# Fitting a minibinder to wombat glycoprotein hormone alpha-2

A phenylalanine stood on one strand of glycoprotein hormone alpha-2 from Vombatus ursinus, offering its ring amid aliphatic side chains and outlying basic residues. Facing this site was a 63-residue minibinder. Nothing was tested at the bench: structures and effects on binding were all computed.

Target: HDMALPKTLLFSLLLLVATDTLAQEARVPGCYLHPINVTVRSDRQGTCRGSHIAHACVGYCESSAFPSRHSVRAASGYQHNITSVSQCCTISRLRKVKVELLCPRSRREQLEIFTAQACQCDMCRLSRY

Starting binder: MPYYVLKFFRTPDGKLVVAIARDGEEVTYPGAIQVSEVLYPFFSEEEARSLLEEARRLLEEEQ

Co-folded model of the target and the binder:
Amino acid sequence: HDMALPKTLLFSLLLLVATDTLAQEARVPGCYLHPINVTVRSDRQGTCRGSHIAHACVGYCESSAFPSRHSVRAASGYQHNITSVSQCCTISRLRKVKVELLCPRSRREQLEIFTAQACQCDMCRLSRY
Amino acid sequence: MPYYVLKFFRTPDGKLVVAIARDGEEVTYPGAIQVSEVLYPFFSEEEARSLLEEARRLLEEEQ
């Protein structure tokens, strides 16, 4: 019946979307904003101090390994037969936030610190070679 | 795992610059005075460098 077929298709599409989303969260590596408790100090001696919940980018990204190109293998004296490309979870956007520090004699000071606002997988800066 | 610290310095001409160190490491900037530091727990070196580069970029845009 025509009405039964459309309802079945919509239900199946909803189930497929929900299942794919759940599977993606459980299996796909990800680079996510994660709250961290940072410690802030005003100077080298820490005259004023405070803490704040900022965000960091945490997780892991895809990496690949494949046979090195012939030119790379030859140039390296055949010491690099596998080329590895790695992505790292990096900060794609920072934001400044104001935090309050406690100082001696019950004074309070405000400072700006940086917190992550967005993350992305990008080439690792230390593994470009 | 060692912690990484962002240290902020004020130069004689009033600009704010940033450097990174491991917790407990002494880092100085010639002619500048440290004005703040932020201790980040559990950062990898890649995370720390990413933060440093983005912080430097933002500071350059503002100054």

The binder's third strand paired with the target's strand at T39 and R41, while its helix ran past the target's I91, R125 and that phenylalanine, F114. Each candidate carried one or two swaps and was compared with the template, the best design up to that point.

## E47Q

Against the target, the E47Q form was predicted to outperform the starting binder, and it became the template. In the binder's helix, E47 had only grazed the target's C57 and V58, whereas Q47 hydrogen-bonded to the backbone of C57. An amide can donate a hydrogen bond and a carboxylate cannot, which may explain the gain.

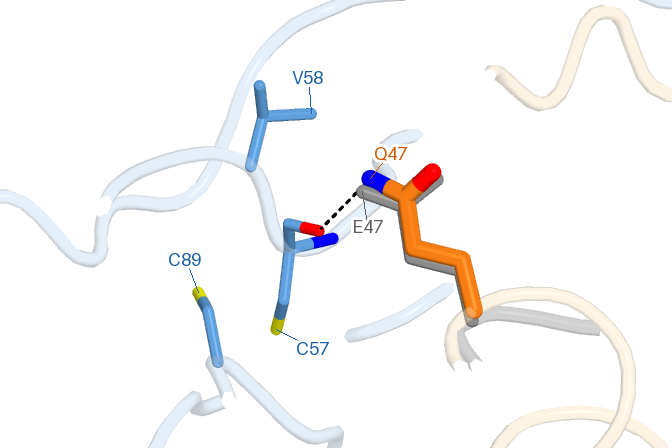
E47Q near the target's C57 and V58, with the old side chain gray, the new one orange and target residues blue. The close-ups each come from a single predicted structure, whose polar contacts are dashed; the text follows the consensus of the predictions, so the two can differ.

## E46W and E54V

Together, E46W and E54V reduced predicted binding, and neither was kept. In the helix, E46 had hydrogen-bonded to the backbone of the target's R125 and L126. Tryptophan retained contact with R125 but bonded to the backbone of C89 instead. V54 still touched the target's L94 but no longer reached I91. The binder's S50 also left the target's T90, and its R57 approached the like-charged R125. Either swap could have been responsible.

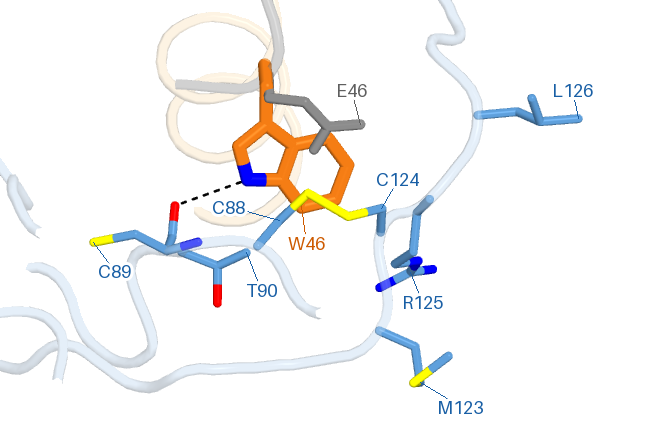
E46W among the target's C88, C89, T90, C124, R125 and L126.

## Q34A and A55E

With Q34A and A55E, modelled binding suffered severely. Q34, on the binder's third strand, had rested against the target's R44, and A55, in the helix, against F114. The candidate could not be placed reliably. Crowding a charge against the ring was a plausible cause, although the lost glutamine contact could also have mattered.

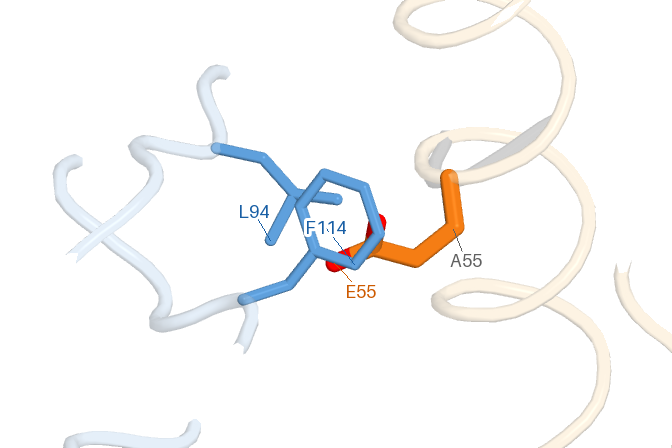
A55E beside the target's L94 and F114, with the variant laid onto the earlier pose.

## E37L

Adding E37L to the binder was expected to make binding much weaker. E37, on the third strand, had met the target's R41 through backbone pairing, side-chain packing and a salt bridge. Leucine offered bulk without charge, and no dependable binding arrangement emerged.

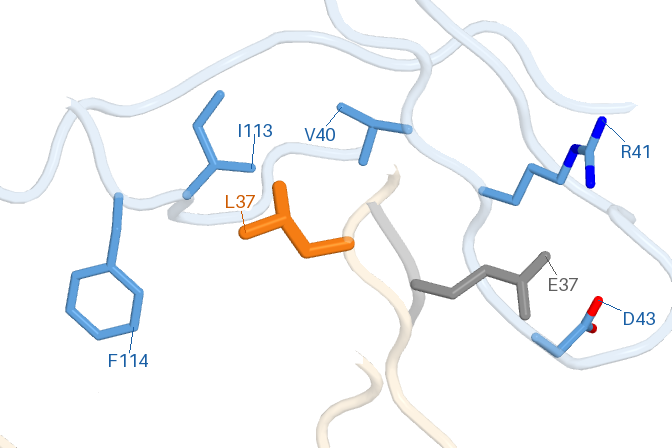
E37L near the target's R41 and D43, superimposed on the earlier pose.

## E37A

Incorporating E37A sharply lowered predicted affinity, again leaving the binder's placement uncertain. Since a small side chain failed as leucine had, the common cause was probably the missing salt bridge to the target's R41.

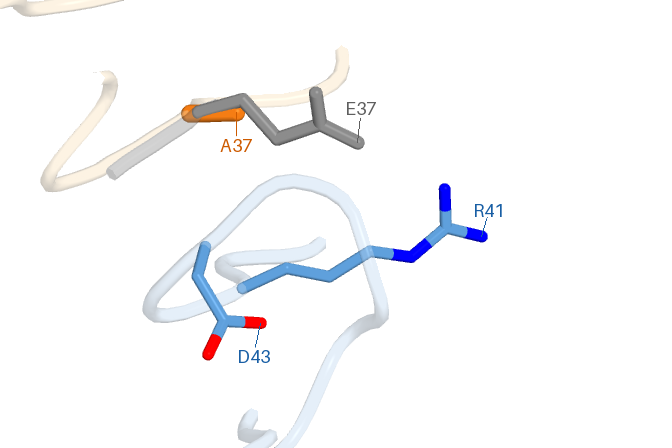
E37A opposite the target's R41 and D43, overlaid on the earlier pose.

## V35T and L39T

The V35T and L39T form performed on a par with the template in the calculations and was not adopted. On the third strand, T35 only brushed the target, as valine had. The binder's T39 preserved backbone pairing with the target's T39 but lacked leucine's contact with R41. Elsewhere, the binder's F43 gained the target's I36 and A56, and its R49 reached L126, while its P41 left I36. These shifts may have balanced out.

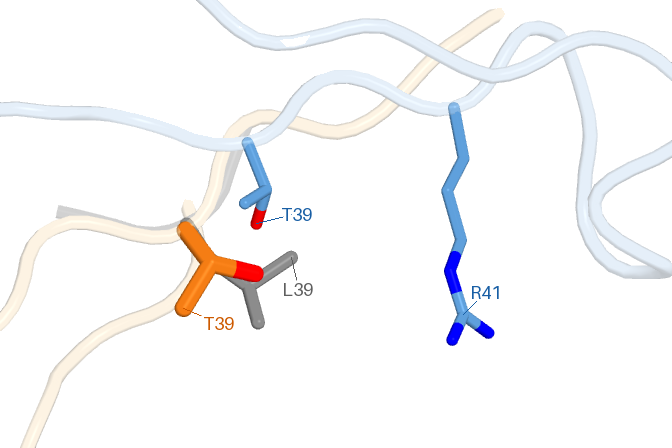
L39T across from the target's T39 and R41.

## Y40F

What Y40F did was greatly reduce predicted binding. Y40, on the third strand, had lain against the target's V38 and hydrogen-bonded to the backbone of F114. Phenylalanine lacks only the hydroxyl, yet the candidate found no convincing position, suggesting that this bond helped anchor the binder.

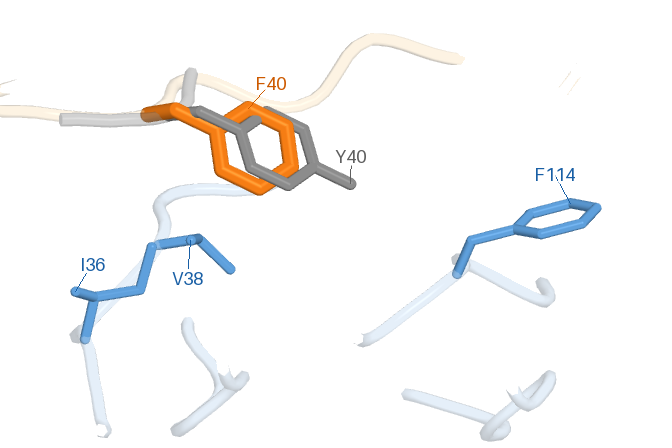
Y40F near the target's I36, V38 and F114.

## L59E

As for L59E, computed binding suffered. Late in the helix, L59 had touched the target's F114; glutamate gave this up for a salt bridge with K96. The hydrophobic contact was apparently worth more, perhaps because the binder's E62 already offered that lysine a partner.

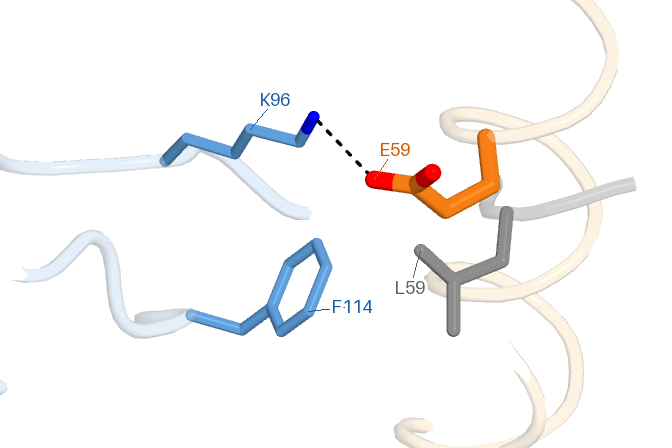
L59E with the target's K96 and F114.

## Y40M

Adding Y40M was predicted to make binding far weaker, with no trustworthy placement of the binder. Methionine is hydrophobic and flexible, but cannot reproduce tyrosine's hydrogen bond to the backbone of the target's F114. As with phenylalanine, a nonpolar side chain seemed insufficient.

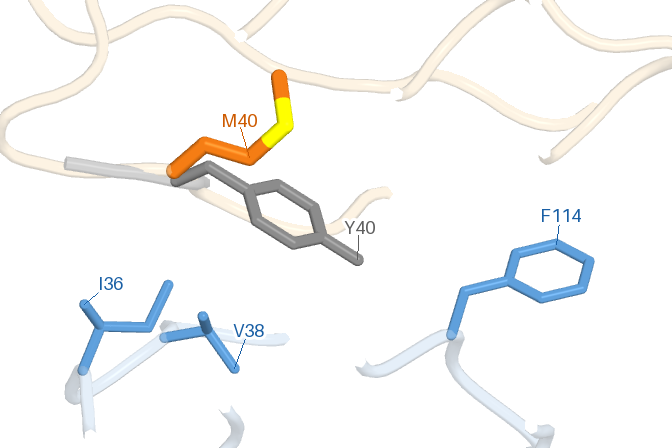
Y40M by the target's I36, V38 and F114, laid onto the earlier pose.

## S50N

Incorporating S50N boosted predicted affinity, and the swap joined E47Q in the template. In the helix, serine had touched the target's T90 and hydrogen-bonded to the backbone of I91. Asparagine did both and also nestled against I91, so its extra reach probably improved the fit. The binder's L51 lost contact with I91, but its L6, L39 and R49 gained the target's F114, T39 and L126, respectively.

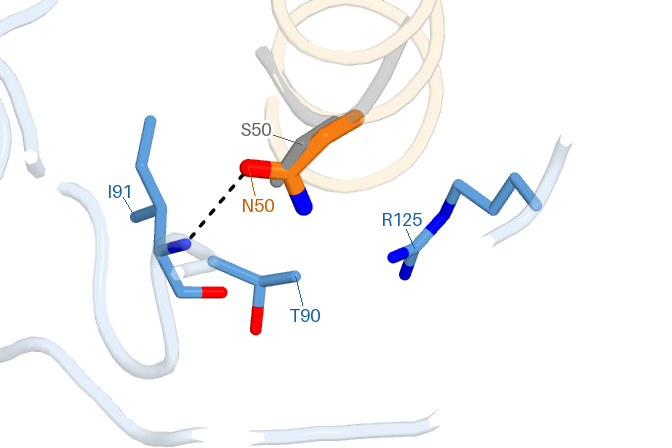
S50N beside the target's T90, I91 and R125.

## V27Y

The V27Y form was predicted to match the template, which stayed unchanged. Neither side chain at this binder loop position made lasting contact with the target. The binder's L51 regained the target's I91, without evident benefit.

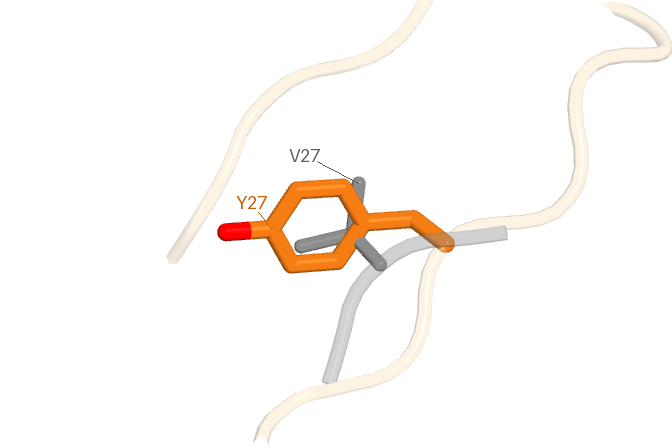
V27Y, with no target residue close enough to be drawn.

## E37G

The effect of E37G was a steep fall in modelled binding. Glycine removed the side chain that had paired with the target's R41, and the complex became ill-defined. Added strand flexibility may have contributed, but lost charge was what all the swaps here shared.

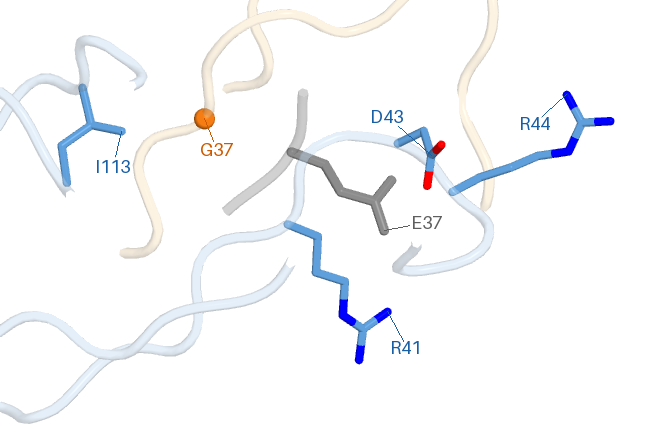
E37G near the target's R41, D43 and R44.

## L39G and Y40D

With L39G and Y40D, predicted binding deteriorated badly. The binder's L39 had paired with and leaned on the target's T39, while its Y40 had touched I36 and V38 and bonded to F114. No credible arrangement replaced these contacts. Glycine could have loosened the strand, and aspartate put a short, charged group on a hydrophobic patch, but their effects could not be separated.

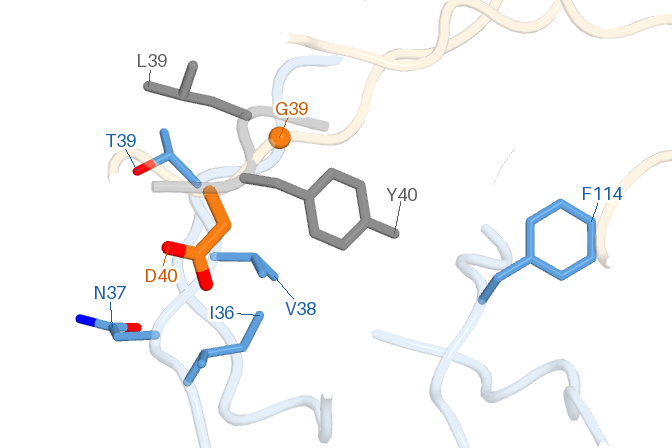
L39G and Y40D facing the target's I36, V38, T39 and F114, overlaid on the earlier pose.

## A21V and L39I

Adding A21V and L39I was expected to make binding tighter, and both entered the template. Position 21, on the binder's second strand, stayed clear of the target before and after. I39 met the target's T39 just as leucine had, and the binder's L51 returned to the target's I91. The contacts did not explain the gain well, since that return had also accompanied V27Y. Both new residues are beta-branched and might have steadied the sheet, but neither could be credited alone.

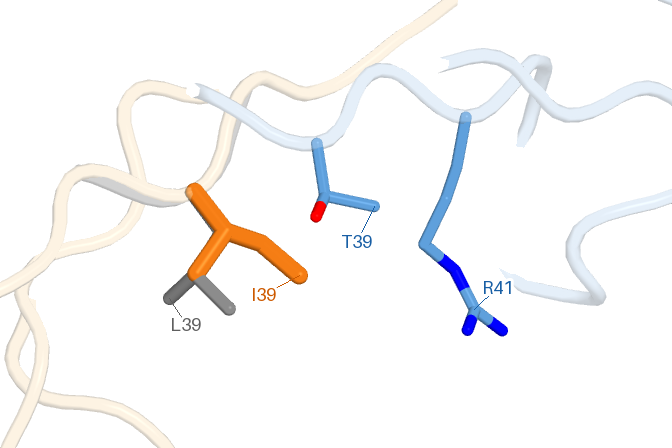
L39I opposite the target's T39 and R41.

## I39M and L51V

Incorporating I39M and L51V cut predicted affinity heavily. M39 retained backbone pairing with the target's T39 but lost side-chain contact. In the helix, the shorter V51 scarcely reached the target's I91 and L94, where leucine had fitted. Although the binder's S36 gained the target's S42, its V35 lost backbone pairing with D43 and its Y40 left I36. Either swap might have loosened the interface.

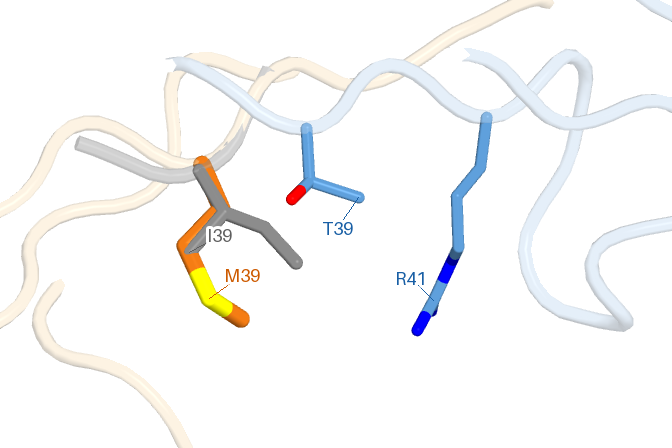
I39M next to the target's T39 and R41.

## E26D

The E26D form performed about as well as the template in the model and was not retained. Both acids, in a binder loop, formed a salt bridge with the target's R44, so length seemed unimportant. A new contact between the binder's L58 and the target's K96 brought no clear advantage.

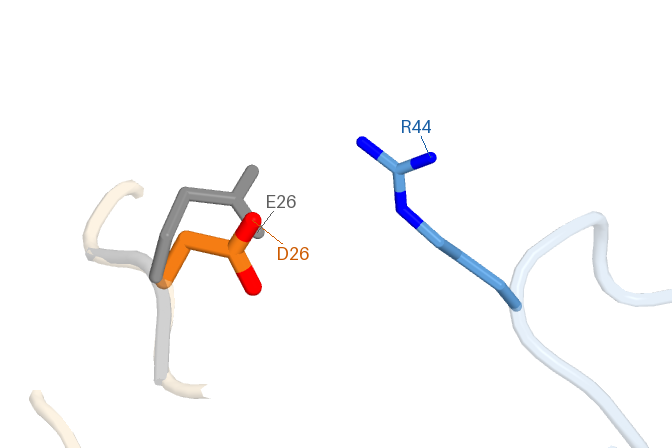
E26D with the target's R44.

## E45Y

What E45Y did was reduce computed binding. Early in the helix, E45 had rested on the target's L126, whereas tyrosine made no persistent contact. The binder's neighboring E46 also lost its hold on the target's R125 and its hydrogen bond to L126, suggesting that the ring disturbed the fit to this loop.

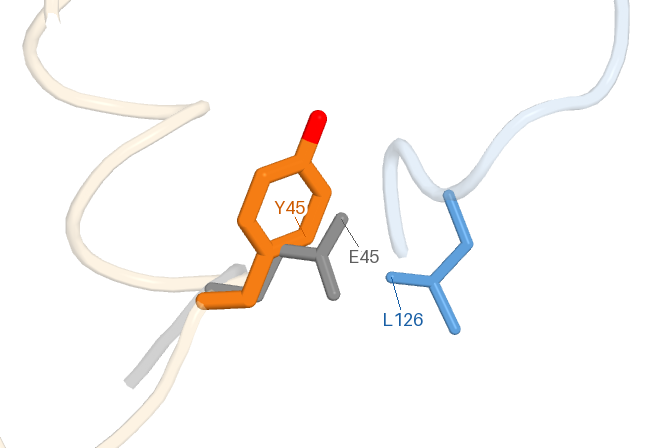
E45Y near the target's L126.

## The resulting binder

The best design combined A21V, L39I, E47Q and S50N. It was predicted to bind far better than the start, with a confidently modelled interface.

Final binder: MPYYVLKFFRTPDGKLVVAIVRDGEEVTYPGAIQVSEVIYPFFSEEQARNLLEEARRLLEEEQ

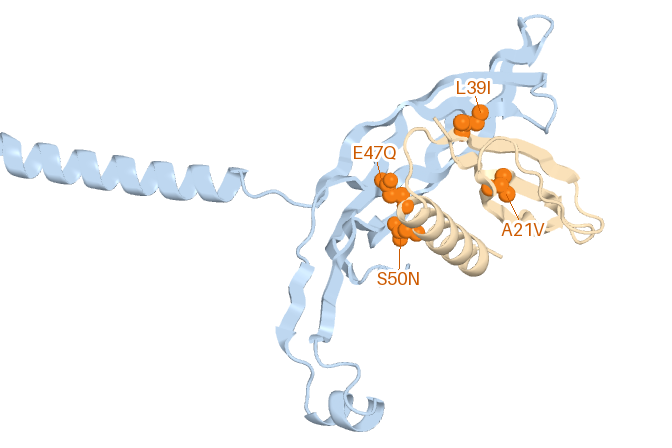
The final complex, with the target pale blue, the binder pale orange and the side chains that differ from the start as orange spheres.

## What the target wanted

The predictions favored a binder strand paired along the target's T39, R41 and D43. On it, glutamate at 37 served the target's R41, and tyrosine at 40 combined packing on I36 and V38 with a hydrogen bond to F114. Every replacement tried at either position was strongly disfavored. Isoleucine suited binder position 39, at least alongside V21.

In the binder's helix, the predictions favored amides at 47 and 50, bonding to the backbone of the target's C57 and I91, and leucine at 59 against F114. Paired swaps argued more tentatively for keeping the binder's E46 by the target's R125 loop, L51 on I91 and L94, and a small A55 by F114. The changes to avoid were removing the charge at 37 or the hydroxyl at 40, placing acids against the target's F114 ring, and introducing tyrosine at binder position 45.